User: The target is a phosphoesterase from Eubacteriales, possibly a single domain of it, and the site is a largely helical patch of its surface.

The target sequence is: MKILVVSDTHGQGIRIYKILRLIGKDTDALIHLGDVVDDLAMVREAFPNLPIYDVCGNCDWGSHEPKERLLSFEGAKIFMTHGHRYKVDHSLDRLAYAAEEFGARFCLYGHTHIPFYGSVGAVTIMNPGSLSVPRGGSNASYGILNITDGVIDAKIVDYERIFREDL

The starting design, an 82-residue minibinder, is: GLTPEQRRMRRYARRALREIPGYRRALGFRSQEELLDFLEIFHRMISRLLREHGVEGDFDRDFREAKRAAVRTFRRARRARQ

Modelled complex:
């Protein structure tokens, strides 16, 4: 099972479309970690059968989407949130604790616009970075999860190395 | 008239129409077919958003003209690279 993970897209719904046009035949679901979920409108129009799981970020004013989700795919539990409510700018400890309380060993967050992939206690945590406005000297980026028999293999992909948008 | 949300959606649609002629350069489409596929999806998305918010007006003609302009821009840029 392959899942595309994007965050902090801030008006770049077209970039989600371009990724899915390239890999969408092999993609089983899309996760959007917020800021802004309105960018999914183009994806829903172009890929109406693709399951989409999203959460609100701090810029998703007025959205009816939840602030966090606990997902289950092929025996793997994933806790996902934008992260702004867990003070992820300071530390990942609160986020890791919350994921563990929900029984998840894998956690997704956004908000910082900085890609991250590592362990915090017993929880593996990934931030796919921002698909639009990266920070910390990073390029625009996204995540890919491959899930087999409860095991998650995750990577962060550099969007700008794959998609040349300046001509 | 329009509610504040409806005015925002109308402004969004009008801004989107003005930006279409430049999409080829910003998005790096490899072929005219890819550009046209994107523009059809974008048009449907805008139309759905306007309908969902009850925004009056028919943007289809303006959108069709913007699509033709985007294709002309793509063709000129492709010839300049040859």
């Amino acid at each position: 099972m392959k899942i595309l993970v994007v965050s902090d897209t801030h008006g770049q719904g077209i970039r989600i479309y371009k990724i899915l046009r390239l890999i969408g035949k092999d993609t089983d679901a899309l996760i959007h970690l917020g800021d802004v979920v309105d960018d999914l409108a183009m994806v829903r129009e172009a890929f109406p059968n693709l399951p989409i799981y999203d959460v609100c970020g701090n810029c998703d004013w007025g959205s009816h989407e939840p602030k966090e989700r606990l997902l289950s795919f092929e025996g793997a539990k994933i806790f996902m949130t934008h992260g702004h409510r867990y003070k992820v700018d300071h530390s990942l400890d609160r986020l890791a604790y919350a994921a563990e309380e929900f029984g998840a060993r894998f956690c997704l967050y956004g908000h910082t616009h900085i890609p991250f992939y590592g362990s915090v206690g017993a929880v593996t945590i990934m931030n796919p970075g921002s698909l639009s406005v990266p920070r910390g000297g990073s390029n625009a980026s996204y995540g890919i999860l491959n899930i087999t028999d409860g095991v998650i293999d995750a990577k962060i992909v550099d969007y700008e190395r794959i998609f040349r948008e300046d001509l | 008239g329009l509610t504040p949300e409806q005015r925002r959606m109308r402004r969004y649609a009008r801004r989107a129409l003005r930006e279409i002629p430049g999409y080829r350069r910003a998005l790096g489409f490899r072929s005219q077919e890819e550009l046209l596929d994107f523009l059809e999806i974008f048009h449907r998305m805008i139309s759905r958003l306007l309908r969902e918010h009850g925004v009056e007006g028919d943007f289809d003609r303006d959108f069709r003209e913007a699509k033709r302009a985007a294709v002309r821009t793509f063709r000129r840029a492709r010839r300049a690279r040859q």

How do they meet?

Advisor: Every structure and outcome here is computed rather than measured, with effects on binding read from how well each modelled interface scores. The binder starts out using its third helix. Its F38, I41, F42 and M45 cover a mostly nonpolar patch made of target I14, Y17, A41, M42 and A46. At the edges, binder D37 forms a salt bridge with target R21, and binder R44 and R48 with target E45.

User: What does a variant with L27->R, D37->Y and I41->M do?

Advisor: It is predicted to destabilize the complex. Binder L27 has no steady contact, but D37 pairs with target R21 and I41 rests on target Y17, E45 and A46. Tyrosine gives up that charge pairing, which may matter, though the variant has no reliable pose to inspect.

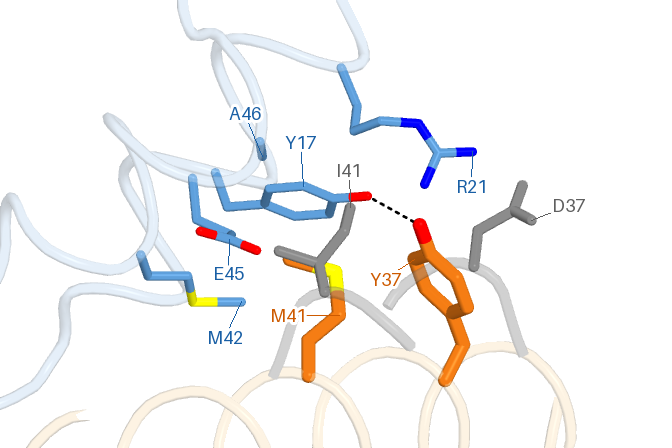
Binder edits I41->M and D37->Y beside target Y17, R21, M42, E45 and A46, with old side chains gray, new ones orange and target residues blue. Only one of the repeated predictions is pictured each time, with dashes for its possible hydrogen bonds; the text counts only contacts that most of the models share.

User: And L49->K alone?

Advisor: The modelled interaction is essentially unchanged. Binder L49, on the third helix, makes no lasting contact, and the lysine only grazes target A41. The starting design remains the baseline.

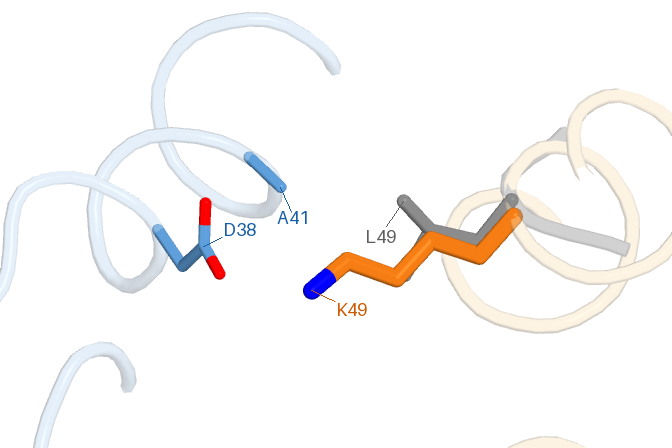
Binder edit L49->K near target D38 and A41.

User: What about A26->P, E34->Q and F38->D?

Advisor: The calculation disfavors this variant, and its placement is uncertain. In the baseline, binder E34 lies against target R21, and F38 against target I14, Y17 and M42. Aspartate would put a charge on that greasy patch, while proline could distort the binder's second helix. Either might contribute.

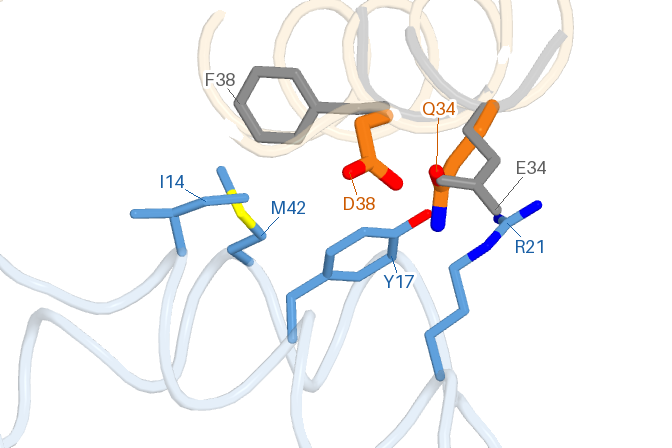
Binder edits F38->D and E34->Q with target I14, Y17, R21 and M42.

User: How do R25->H, L27->F and R48->Y fare?

Advisor: They are far inferior by the score. Binder R25 only brushes target D166 and L27 has no regular partner, whereas R48 bridges to target E45. Losing that bridge is a plausible cost, but no dependable pose emerges to confirm it.

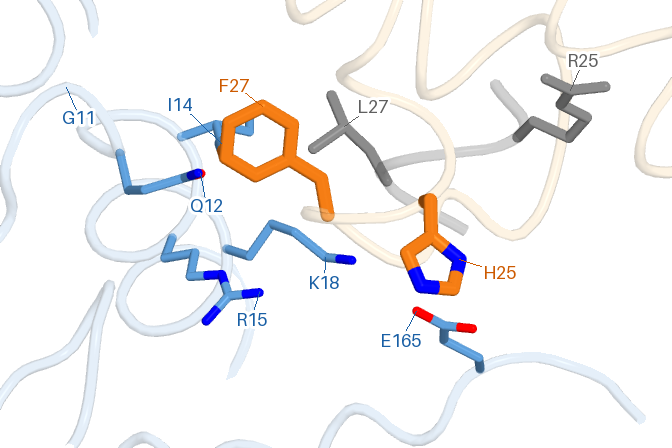
Binder edits L27->F and R25->H near target Q12, I14, R15, K18 and E165.

User: Suppose the edits are R24->E, E34->R and R44->H.

Advisor: The modelled interaction gets much weaker, with no trustworthy pose. Binder R24 hardly reaches target L167, so the other edits are easier to suspect. Arginine at 34 would face the like charge of target R21, and histidine at 44 would probably lose the salt bridge to target E45.

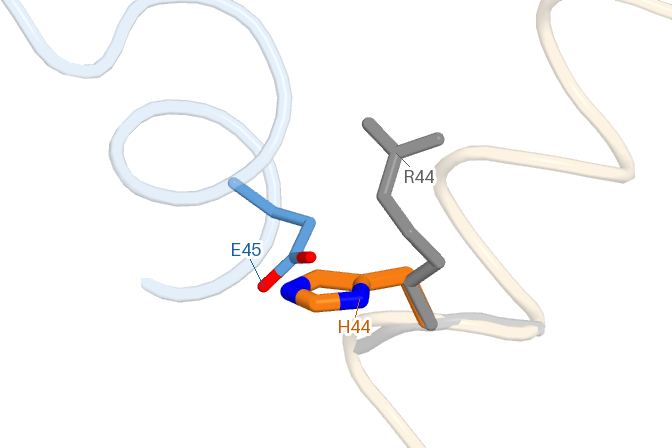
Binder edit R44->H beside target E45.

User: What happens with R25->K, E34->L and D37->N?

Advisor: This variant is predicted to destabilize the complex and cannot be placed with confidence. Lysine keeps the charge at binder 25, but the other edits remove both acids that sit against target R21. That arginine may need a negative partner.

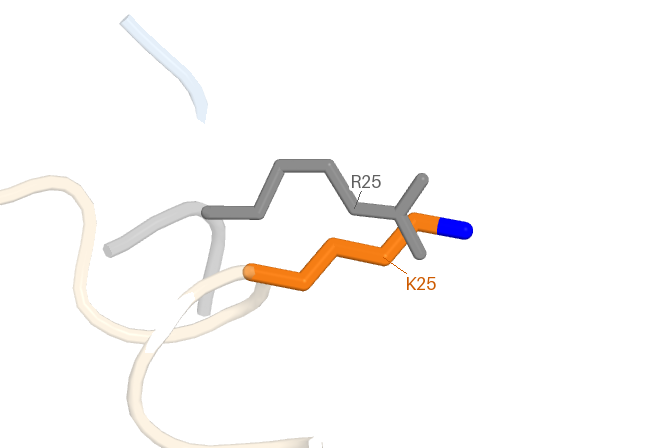
Binder edit R25->K, with no target residue close enough to draw.

User: And M45->I by itself?

Advisor: It is inferior by the score. Binder M45 lies across target A41, M42 and E45. The isoleucine variant has no reliable pose, but one inference is that a shorter, branched side chain fits this spot less well than flexible methionine.

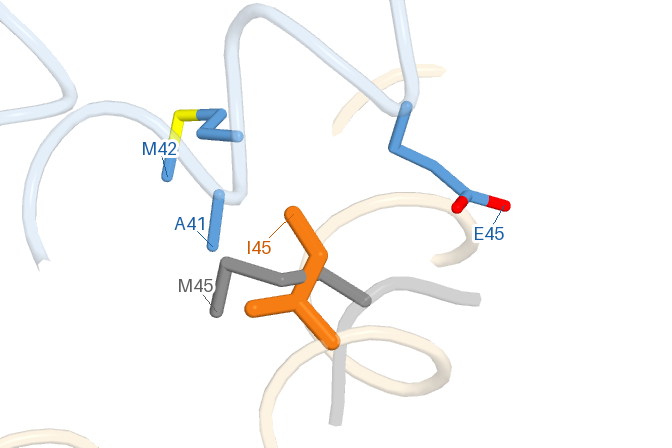
Binder edit M45->I with target A41, M42 and E45.

User: What of A26->E, F38->Y and R44->I?

Advisor: The calculation strongly disfavors them, leaving the pose unresolved. Binder A26 has no steady contact. Tyrosine at 38 would bring a hydroxyl to the patch around target I14 and M42, and isoleucine at 44 cannot pair with the charge of target E45. Their effects cannot be separated.

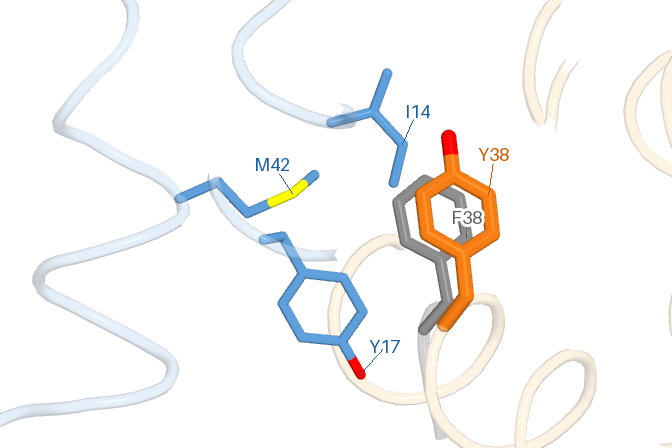
Binder edit F38->Y with target I14, Y17 and M42.

User: How about R24->L, G28->N and I41->Q?

Advisor: The modelled interaction gets weaker. Binder R24 and G28 only skim the target, while I41 sits on target Y17, E45 and A46. Polar glutamine may suit that spot poorly, though without a credible pose this is conjecture.

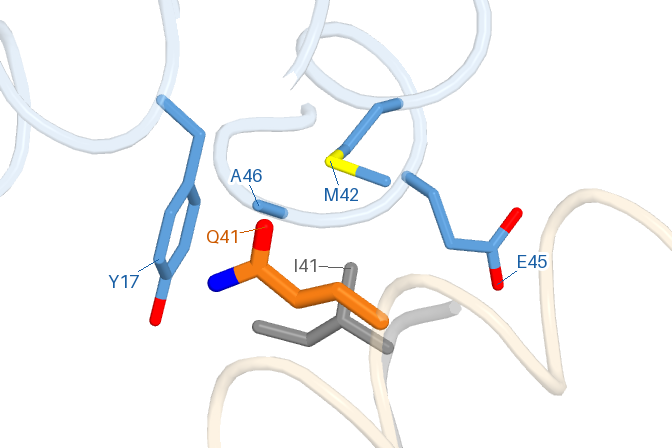
Binder edit I41->Q with target Y17, M42, E45 and A46.

User: What does H43->K do?

Advisor: It comes out about level by the score. Neither histidine nor lysine at this third-helix position keeps in contact with the target. The baseline is still the starting design.

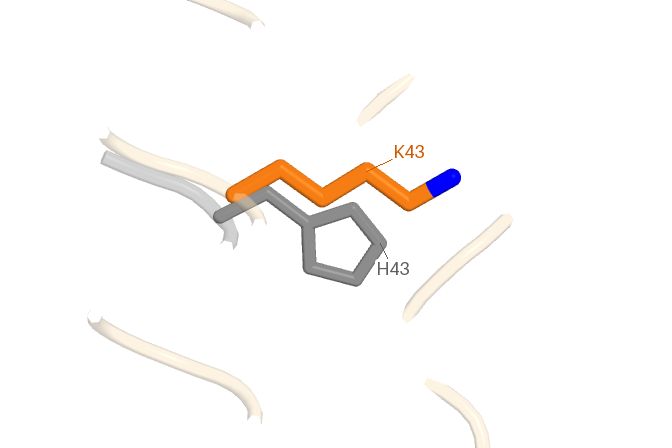
Binder edit H43->K, with no target residue near enough to show.

User: What about R25->E, L27->R and G28->T?

Advisor: Together they are predicted to stabilize the complex, and they become the baseline. The pose shifts and the second helix engages. Where binder R25 only brushed target D166, E25 forms salt bridges with target R15 and K18, a backbone hydrogen bond with K18 and a hydrogen bond with Y159, and lies against I14 and R15.

Binder T28 turns glycine's glancing contacts into a hydrogen bond with target K18 and packing on F163 and E165, while binder R27 has no steady partner. Binder Y23 also settles on target I14, and binder F29 on target Y17 and K18. An acid plausibly suits this basic patch better than arginine, but no edit is tested alone.

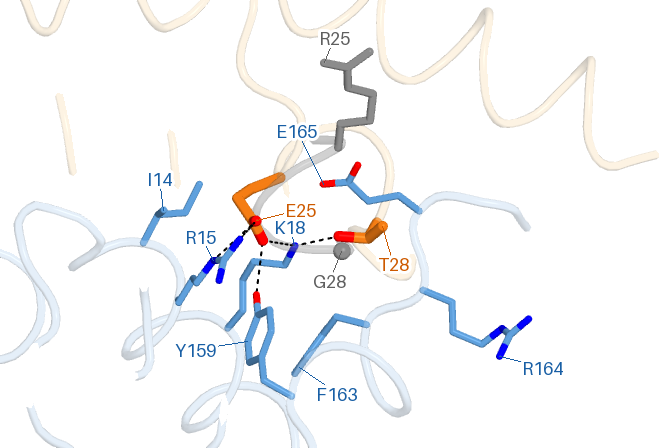
Binder edits R25->E and G28->T with target I14, R15, K18, Y159, F163 and E165.

User: And A26->L on that baseline?

Advisor: The modelled interaction gets much stronger, so the edit is kept. Yet neither alanine nor leucine at binder 26 holds a target contact. Elsewhere, binder R8 gains a hydrogen bond to the backbone of target W61 and packs on S63, while binder R24 nears the like-charged target R15. Binder E25 loses its bridge to target K18, and binder T28 and R30 leave target F163 and L22.

These contacts do not explain so large a gain. Leucine may help position the second helix.

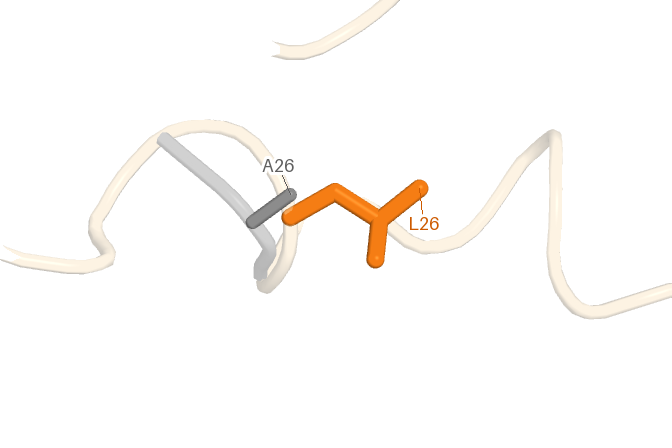
Binder edit A26->L, with no target residue within drawing range.

User: What comes of Y23->N, I41->A and L49->K?

Advisor: The calculation favors this variant, and it becomes the baseline. Binder K49 forms a salt bridge with target D38, where leucine rested on target A41. Binder A41 keeps isoleucine's contacts with target E45 and A46 but drops Y17 and M42. In a binder loop, N23 just grazes target I14, on which tyrosine packed.

Binder E25 regains its bridge to target K18, binder T28 returns to target F163, and binder E34 adds a backbone hydrogen bond with target Y17. Binder R8 loses its contacts, including a bridge to target D38. Smaller side chains may let the helices settle differently. Since L49->K alone was neutral earlier, any benefit from it seems to depend on context.

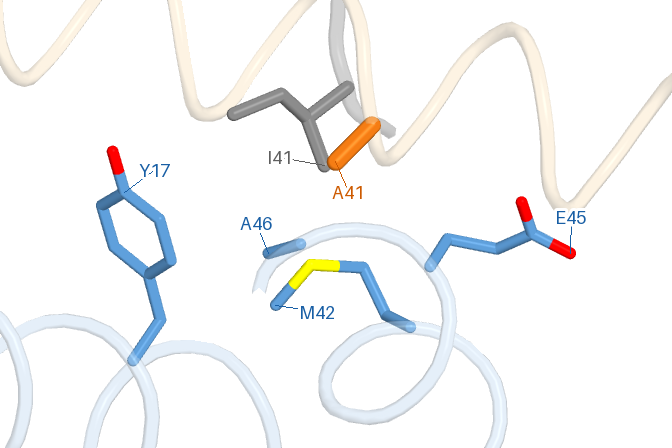
Binder edit I41->A with target Y17, M42, E45 and A46.

User: How do R24->Y, E25->D and F42->M compare?

Advisor: They are predicted to destabilize the complex greatly. Binder R24 bridges to target E165 in the baseline, whereas tyrosine offers packing and a hydrogen bond to its backbone. Binder D25 keeps glutamate's contacts, and the new methionine still touches target M42. Binder K49 loses its bridge to target D38, and binder A41 and R44 each lose a contact with target E45. The missing charge pairs may account for some of the drop.

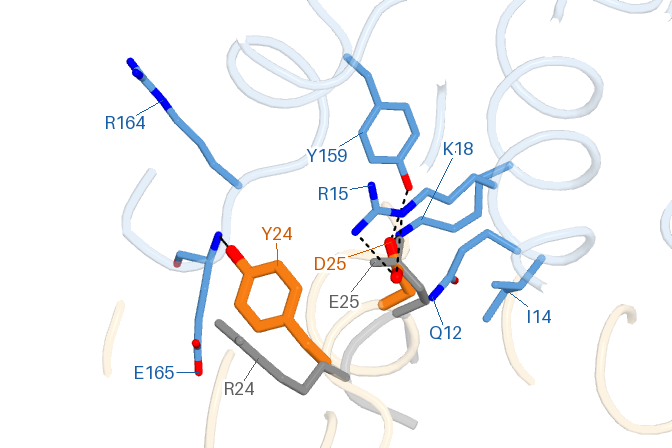
Binder edits E25->D and R24->Y with target I14, R15, K18, Y159 and E165.

User: And R27->E, E34->Y and R48->Q?

Advisor: That variant is far inferior by the score. Binder R27, which by now bridges to target E165, becomes an acid with no steady contact. Binder Y34 still lies on target R21 but lacks the backbone hydrogen bond with Y17, and binder Q48 scarcely reaches target E45, arginine's salt-bridge partner. The bridges from binder R24 and K49 vanish too, suggesting a broad loss of charge matching.

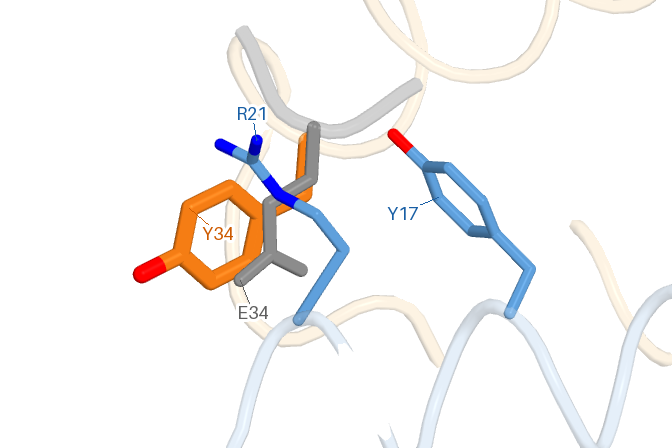
Binder edit E34->Y beside target Y17 and R21.

User: What about E25->V, L26->Q and D37->E?

Advisor: The modelled interaction becomes far weaker, and no convincing pose remains. Valine cannot reproduce the polar bonds from binder E25 to target R15, K18 and Y159. Glutamine replaces the helpful L26, which only skims target I14, and glutamate lengthens the acid facing target R21. The valine is a natural suspect, but it is not isolated.

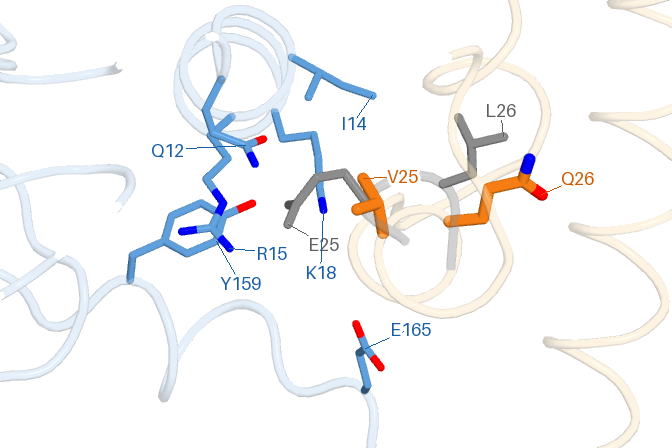
Binder edits E25->V and L26->Q near target I14, R15, K18 and Y159.

User: What does N23->D do?

Advisor: The calculation disfavors it, so the baseline stands. Binder N23 lightly touches target I14, while aspartate has no steady contact and the binder adopts a different pose. So small a contact hardly explains the result, but the added charge may disturb how this loop sits.

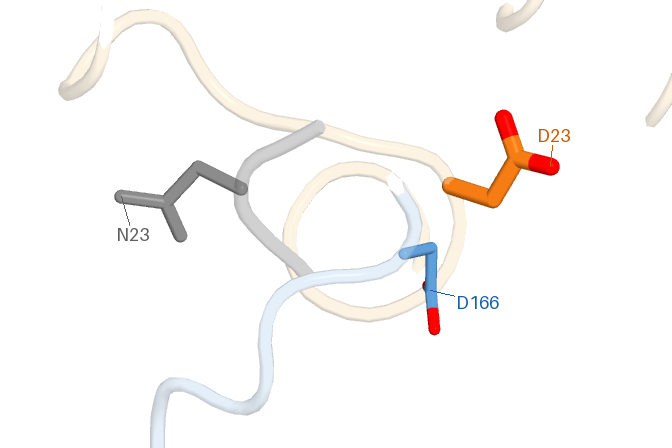
Binder edit N23->D near target D166.

User: Which design is best overall?

Advisor: It is the one carrying Y23->N, R25->E, A26->L, L27->R, G28->T, I41->A and L49->K. It is far superior to the start by the score, with a confidently predicted interface.

Its sequence is: GLTPEQRRMRRYARRALREIPGNRELRTFRSQEELLDFLEAFHRMISRKLREHGVEGDFDRDFREAKRAAVRTFRRARRARQ

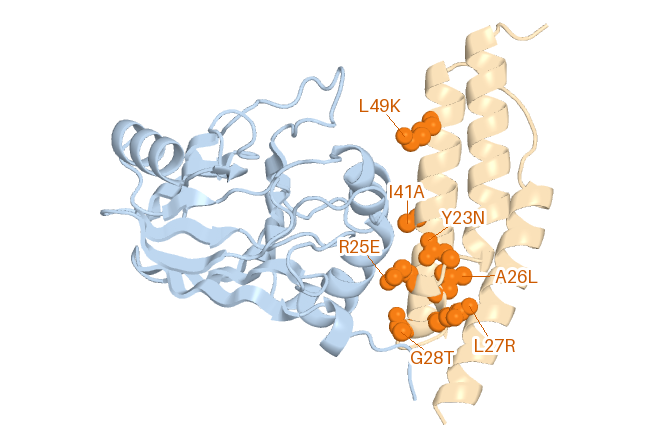
The whole final complex, with the target pale blue, the binder pale orange and side chains that differ from the start as orange spheres.

User: So what does this target want from a binder?

Advisor: The predictions favor a nonpolar center ringed by matched charges. Binder F29, F38, F42 and M45 cover the patch around target I14, Y17 and M42, and alanine suffices at binder 41. On the second helix, they favor glutamate at 25 facing target R15, K18 and Y159, threonine at 28 bonding to target K18, and leucine at 26, whose role appears indirect.

Around the rim, the favored design sets acids at binder 34 and 37 against target R21. Its basic residues meet the target's acids: binder R24 and R27 at target E165, binder R44 and R48 at target E45, and binder K49 at target D38.

The single edits the predictions advise against are isoleucine at binder 45 and aspartate at 23. They also disfavor variants that remove or reverse the rim charges or add polarity at binder 38, though that evidence comes from combined edits and is less certain for any one position.